Side-chain replacements in a nanobody against a Rap1a immunity protein

A surface that mixes small hydrophobic groups with charged and polar side chains poses an awkward problem: a binder has to cover the greasy parts without stripping water from polar groups and leaving them unpaired. The site considered here, on a bacterial Rap1a immunity protein domain-containing protein, was of that kind. Every structure and outcome below came from computational prediction, and none was measured.

Target sequence: MQRLPISLAAVLFSLPASAFDTSTQMTGAGFSSACTRANESWIGFCNGYIQAAVDSVQKSDGICIPSGTTRTELVTLVEKAITGSDQLKALNANEAVHLVMRQSYPCP

Starting nanobody: AVQLQASGGGFVQPGGSLRLSCAASGFTFSRSFMNWFRQAPGKEREFVSEILPGGIITYYADSVKGRFTISRDNSKNTVYLQMNSLRAEDTATYYCAKGNGPFGSRERYEYWGQGTQVTVSS

Predicted structure:
Amino acid sequence: MQRLPISLAAVLFSLPASAFDTSTQMTGAGFSSACTRANESWIGFCNGYIQAAVDSVQKSDGICIPSGTTRTELVTLVEKAITGSDQLKALNANEAVHLVMRQSYPCP
Amino acid sequence: AVQLQASGGGFVQPGGSLRLSCAASGFTFSRSFMNWFRQAPGKEREFVSEILPGGIITYYADSVKGRFTISRDNSKNTVYLQMNSLRAEDTATYYCAKGNGPFGSRERYEYWGQGTQVTVSS
């Protein structure tokens, strides 16, 4: 029998939205640092982050990723592009990822 | 067939500037990663710069950062290399290359063209 209190569970589910602030946002440098770490949990982080960025692509973004492009290819592209650029490292990580995708896969 | 024609080389004194151009044909230039490489006599061909298809994201070898600027004009199918503050060690044959995909080793570049000679000497 789980003693999870209903009122505390409701508070826990509401906290993520009320606790949001810009100090918790990742920069491109933070993404690069996390994605170049040599362990499997950080490989999972990179895969998940890139998948979320792909899922959030809108038509107005001008990003046309070719059919059959794998997530591994995207992770490799984005990790190398951000790690190699001080400009991209200074951006919000999501913005840096989308910029790399737009510059690598511009729409016709 | 893929053709890459680099031009704009010449003789220049140390501290001078040159602008190289590379005219491309035979492929979809606007969707291709473009690169500059160079080779001095007796040395291996080395990476100089890369520019992504969108034209904003660029990369440079440490030896040329701050002095060289790569750019592209997709309407003219042309990639450029602006070389400033030239040094004797920049003397080489400069090649443009078409990349096969995102950022990679020089073994992944399919075409190099004829190259253009840059000579930096007083």
């Amino acid at each position: 029998m789980q003693r999870l209190p209903i009122s505390l569970a409701a508070v826990l589910f509401s906290l993520p939205a009320s606790a949001f602030d810009t100090s918790t946002q990742m920069t491109g440098a933070g993404f690069s640092s996390a994605c170049t770490r040599a362990n499997e949990s950080w490989i999972g982080f990179c895969n998940g982050y890139i998948q979320a960025a792909v899922d959030s692509v809108q038509k107005s973004d001008g990003i046309c990723i070719p059919s059959g492009t794998t997530r591994t290819e995207l992770v490799t592209l984005v990790e190398k592009a951000i790690t190699g650029s001080d400009q991209l490292k200074a951006l919000n990580a999501n913005e840096a990822v989308h910029l790399v995708m737009r510059q690598s896969y511009p729409c016709p | 067939a893929v053709q890459l024609q680099a031009s704009g080389g010449g003789f220049v004194q140390p501290g001078g500037s040159l602008r190289l151009s590379c005219a491309a044909s035979g492929f979809t230039f606007s969707r291709s990663f473009m690169n500059w490489f160079r080779q001095a006599p007796g040395k291996e061909r080395e990476f100089v710069s890369e520019i992504l298809p969108g034209g904003i994201i660029t990369y440079y070898a440490d030896s040329v950062k701050g002095r060289f600027t790569i750019s592209r004009d997709n309407s003219k199918n042309t990639v450029y290399l602006q070389m400033n503050s030239l040094r004797a060690e920049d003397t080489a044959t400069y090649y443009c290359a078409k990349g096969n995909g995102p950022f990679g080793s020089r073994e992944r570049y399919e075409y190099w063209g004829q190259g253009t000679q840059v000579t930096v000497s007083s």

Residues are numbered sequentially along each chain, not by an antibody scheme. Each mutant was made from and compared with the best design so far, called the reference. The starting nanobody had no reliably predicted position on the target.

The first mutant combined Arg31Ile in CDR1 with Leu52His in CDR2, and gave a large predicted gain. A defined complex emerged, with binder Ile31 against target Pro108, and binder His52 touching and hydrogen bonding to target Ser104. Isoleucine plausibly suited the nonpolar proline ring, while histidine offered the serine a polar partner that leucine could not. The credit could not be divided between them, and both were carried forward in the new reference.

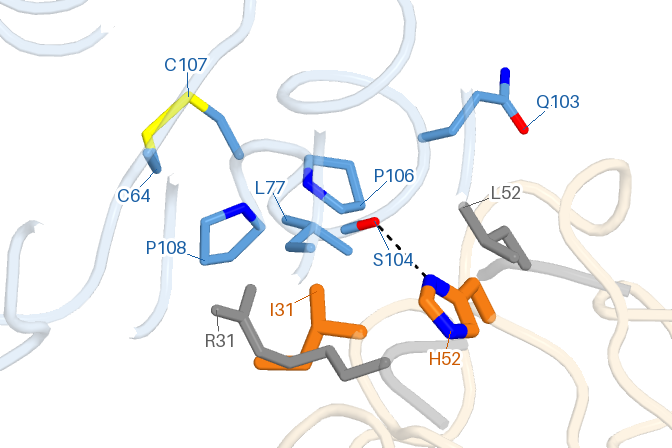
Arg31Ile and Leu52His near target Ser104, Pro106 and Pro108, with old side chains in gray, new ones in orange and target residues in blue. Dashes in these pictures mark polar contacts in a single prediction; the text counts only contacts that most of the models share.

Ile56Ser, in CDR2, was strongly disfavored by the calculation. Binder Ile56 had rested against target Gln103 and hydrogen bonded to it through the binder backbone, but with serine the nanobody could no longer be placed reliably. Since serine has the same backbone groups, the likely cause was the loss of nonpolar bulk against the glutamine.

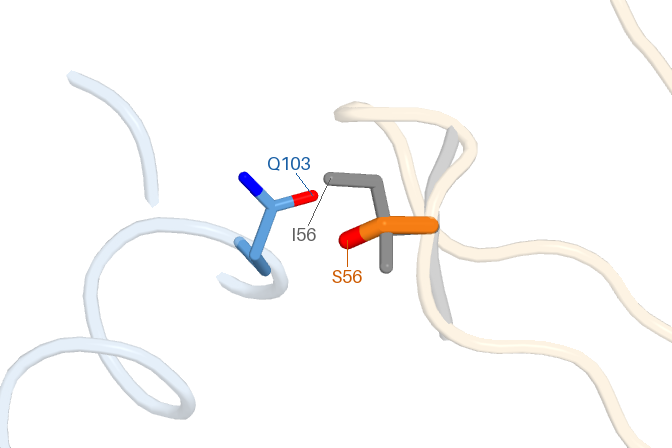
Ile56Ser laid onto the reference pose, beside target Gln103.

Ile56Val with the CDR3 replacement Asn100Ser produced a large predicted loss, and no convincing complex. Valine kept the branched, nonpolar character of isoleucine but had one carbon fewer to offer target Gln103. That may have mattered, although an indirect effect from binder Asn100, which had made no consistent target contact, could not be excluded.

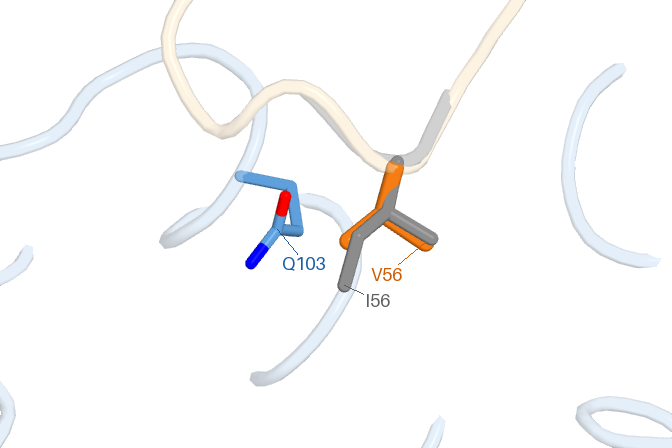
Ile56Val superimposed on the reference pose, with target Gln103.

With Gly99Thr in CDR3, predicted affinity rose. Neither residue made a persistent contact with the target. Elsewhere, binder Phe103 lost its contacts with target Thr76 and Lys80, and binder Arg106 lost its salt bridge to target Glu73, so the contacts did not explain the gain. Threonine allows fewer backbone conformations than glycine and may have reshaped or steadied the loop. Thr99 joined Ile31 and His52 in the reference.

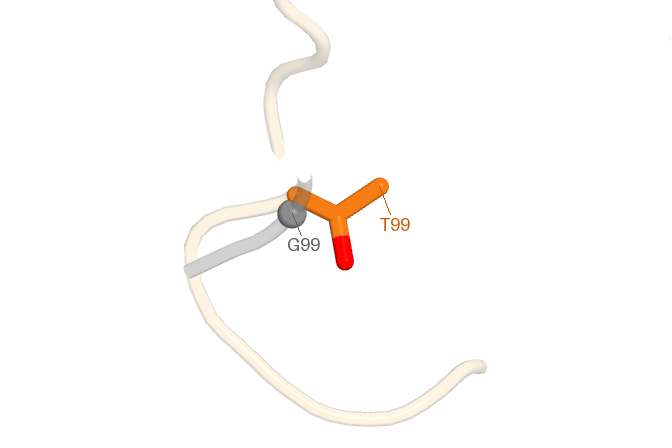
Gly99Thr, with no target residue near enough to be drawn.

Phe33Glu in CDR1 and Ser105Lys in CDR3 were together predicted to be highly deleterious. Binder Phe33 had lain against target Ser104 and Tyr105, whereas binder Ser105 had only grazed target Glu73. The mutant had no dependable binding mode. A lysine near a glutamate might look attractive, but any such benefit was probably outweighed by exchanging an aromatic contact surface for a carboxylate, which is costly to remove from water.

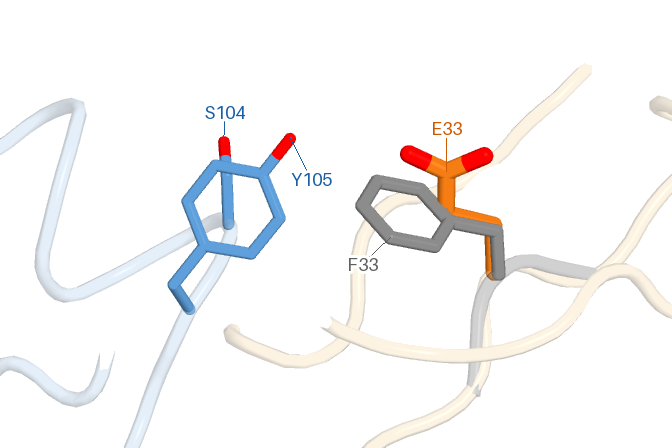
Phe33Glu laid onto the reference pose, next to target Ser104 and Tyr105.

Predicted affinity fell sharply with Ile57Gly in CDR2. Binder Ile57 had reached across target Ala81, Val100 and Gln103, on the helical part of the site, and without it the placement became uncertain. Glycine presumably left this largely nonpolar patch uncovered, and may also have loosened the binder backbone.

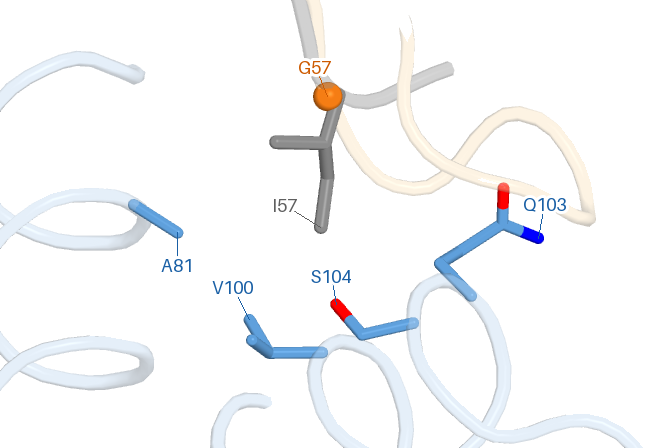
Ile57Gly overlaid on the reference pose, among target Ala81, Val100, Gln103 and Ser104.

The next mutant paired Phe33Arg with Gly54Tyr in CDR2, and the calculation heavily disfavored it. Binder Gly54 had formed a main-chain to main-chain hydrogen bond with target Gln103, a close approach that may have left little room for a tyrosine ring. Arginine meanwhile put a flexible, charged group where phenylalanine had met target Ser104 and Tyr105. Either replacement could have explained why no clear complex was predicted.

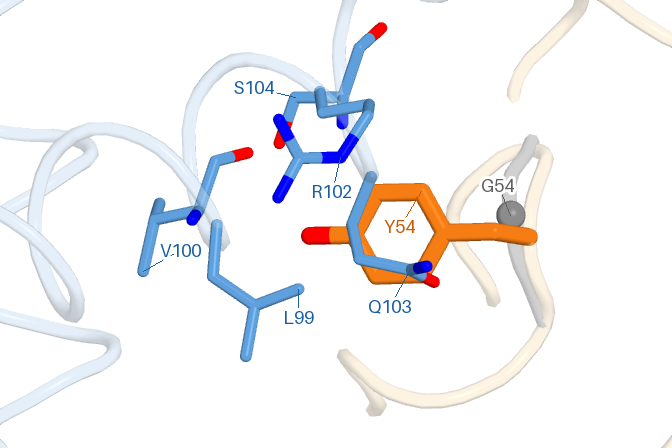
Gly54Tyr laid onto the reference pose, with target residues including Val100, Gln103 and Ser104.

Pro102Ala, in CDR3, brought a large predicted loss. Binder Pro102 had sat against target Leu77, while alanine made no lasting target contact. A complex was still modelled, and binder His52 now touched Leu77, but this evidently did not compensate. Proline probably supplied both a nonpolar ring for the leucine and a backbone restraint that held the ring there.

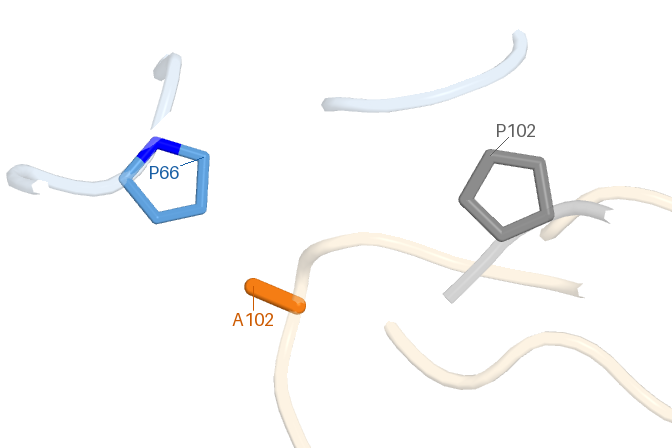
Pro102Ala with the earlier binder laid onto the new pose, showing target Pro66.

Combining Ile56Thr and Tyr59Asp, both in CDR2, made predicted affinity fall steeply. Binder Tyr59 had leaned on target Lys80 and hydrogen bonded to the backbone of target Ala81. Aspartate could in principle pair with the lysine, but it lacks the reach and broad face of tyrosine, and threonine made the side chain beside target Gln103 smaller and more polar. The mutant had no trustworthy orientation, and both replacements may have contributed.

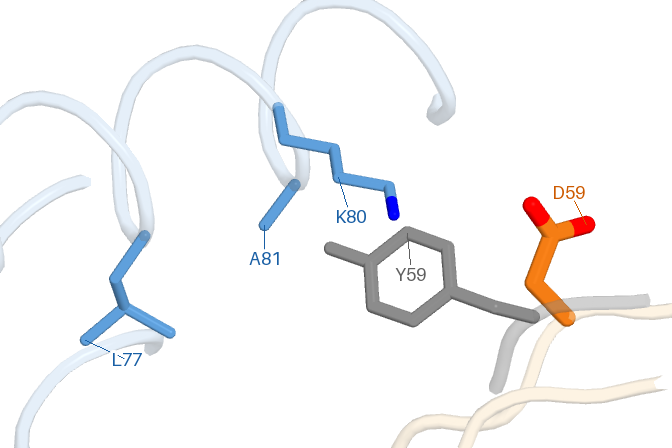
Tyr59Asp with target Leu77, Lys80 and Ala81.

Phe33Gly on its own was predicted to be strongly deleterious. Binder position 33 lost its contacts with target Ser104 and Tyr105, and the CDR3 contacts shifted too: binder Pro102 left target Leu77 for Glu73, and binder Phe103 came against target Ser104. This suggested that the ring at position 33 helped set the alignment of the wider interface, and that its removal could have been enough to account for the glutamate and arginine double mutants.

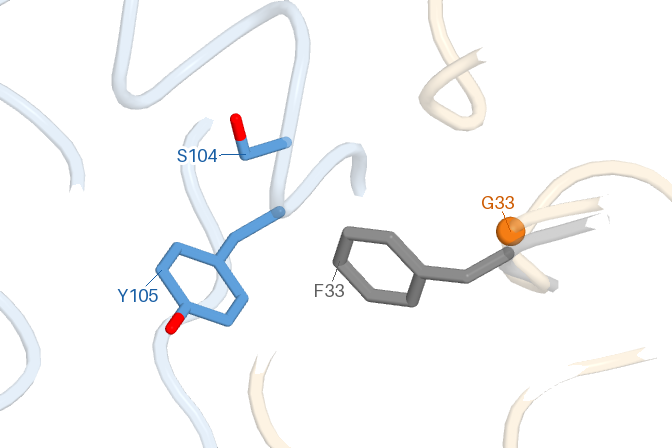
Phe33Gly beside target Ser104 and Tyr105.

For Pro53Gly with Gly55Arg, both in CDR2, the result was a large predicted loss. Binder Pro53 had nestled against target Ser104 and Pro106, and binder Gly55 had lightly brushed target Gln103. No reliable arrangement remained afterwards. The pair removed a rigid ring and added a bulky charge nearby, and either change could have disturbed the shape of the loop.

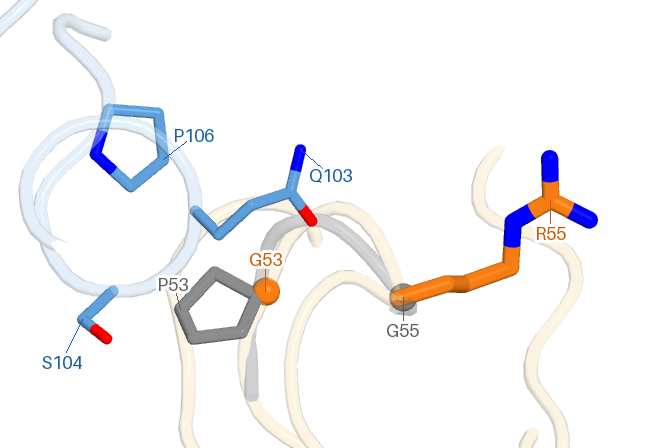
Pro53Gly and Gly55Arg superimposed on the reference pose, near target Gln103, Ser104 and Pro106.

The single replacement Pro53Arg was disfavored by a wide margin in the calculation. The fit against target Ser104 and Pro106 gave way to an ill-defined complex. Arginine has plenty of surface to offer, so the position seemed to call for the compact shape or fixed backbone of proline, a reading also consistent with the glycine mutant.

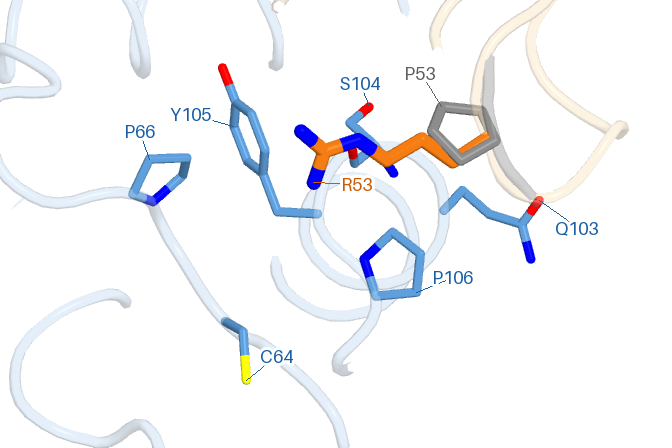
Pro53Arg laid onto the reference pose, with target residues including Ser104, Tyr105 and Pro106.

When Tyr59Ser was combined with Pro102Met, predicted affinity fell far below that of the reference. Serine kept a hydroxyl but was probably too short to reach the backbone of target Ala81 or cover Lys80. Methionine stayed nonpolar, as would suit target Leu77, but gave up the rigidity of proline. The binding mode became uncertain, and the two effects could not be separated.

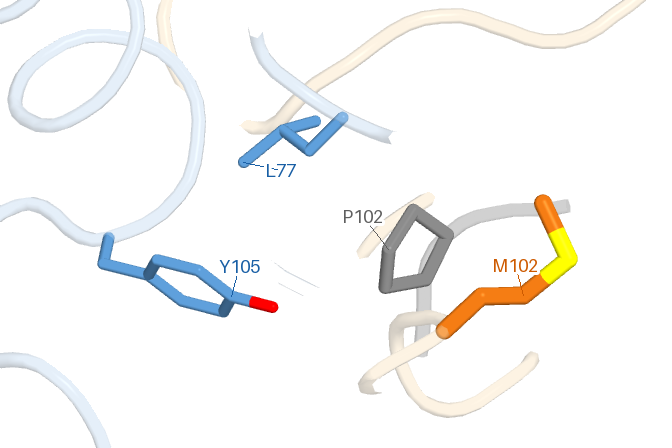
Pro102Met overlaid on the reference pose, near target Leu77 and Tyr105.

Gly54Gln together with Arg106Glu in CDR3 was predicted to be very deleterious, leaving no well-supported complex. Glutamine added a side chain where the binder backbone had bonded to that of target Gln103. Binder Arg106 had made only marginal contact with target Glu73, but glutamate there would have brought like charges together. Crowding and repulsion were both plausible causes.

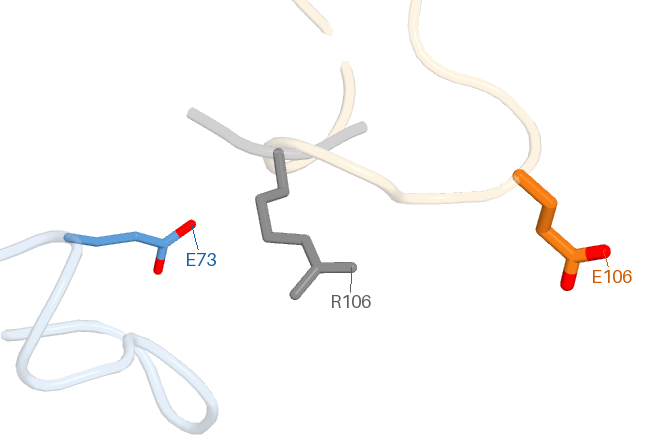
Arg106Glu laid onto the reference pose, beside target Glu73.

His52Met gave a large predicted loss. Methionine is similar in size to histidine but a poor substitute in the hydrogen bond to target Ser104, and the nanobody again lacked a settled position. The starting design, with leucine here, had behaved similarly, which suggested that the polar ring mattered more than simply filling the space.

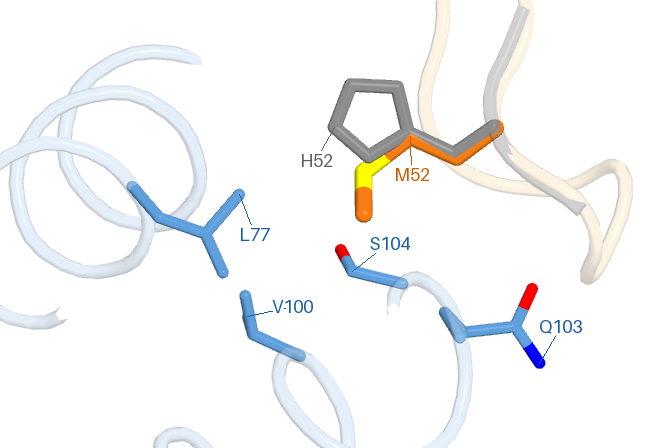
His52Met superimposed on the reference pose, among target Leu77, Val100, Gln103 and Ser104.

Ile56Leu was favored by the calculation. Like isoleucine, binder Leu56 lay against target Gln103 and hydrogen bonded to it through the binder backbone, so the contacts alone did not account for the gain. Leucine retains the nonpolar bulk that serine, valine and threonine had reduced, and branching farther from the backbone may have eased the fit. The replacement was kept.

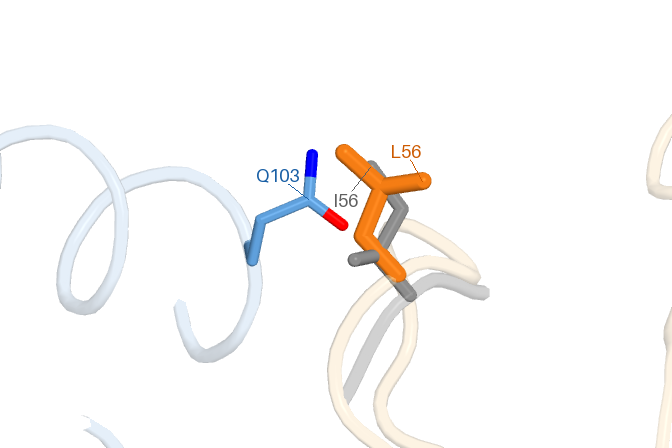
Ile56Leu next to target Gln103.

That mutant was the best design overall, carrying Arg31Ile, Leu52His, Ile56Leu and Gly99Thr. It had a confidently modelled interface and showed a large predicted gain over the start.

Final sequence: AVQLQASGGGFVQPGGSLRLSCAASGFTFSISFMNWFRQAPGKEREFVSEIHPGGLITYYADSVKGRFTISRDNSKNTVYLQMNSLRAEDTATYYCAKTNGPFGSRERYEYWGQGTQVTVSS

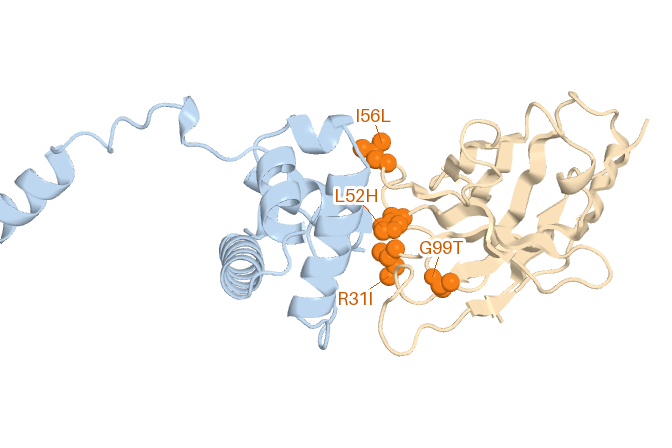
The whole final complex, with the target in pale blue, the binder in pale orange and side chains that differ from the start as orange spheres.

For this target, the predictions favored an interface centered on CDR2 and built around target Gln103 and Ser104. On the binder, that meant a hydrogen-bonding histidine at 52, proline at 53, and full-sized aliphatic side chains at 56 and 57, with leucine preferred at 56 and Ile57 covering target Ala81 and Val100. Binder Gly54 and Gly55 both made backbone hydrogen bonds to Gln103 in the final model, although they had only been replaced in double mutants.

Around that center, the predictions favored an aromatic ring at binder position 33 against target Ser104 and Tyr105, proline at 102 against target Leu77, and threonine over glycine at the noncontacting position 99. Binder Ile31 on target Pro108, binder Tyr59 on target Lys80 and Ala81, and binder Arg106 on target Glu73 completed the interface, but none was tested alone. The changes to avoid, by these calculations, were trimming the nonpolar contact residues, exchanging them for charged ones, giving up the prolines, and putting a nonpolar side chain in place of His52.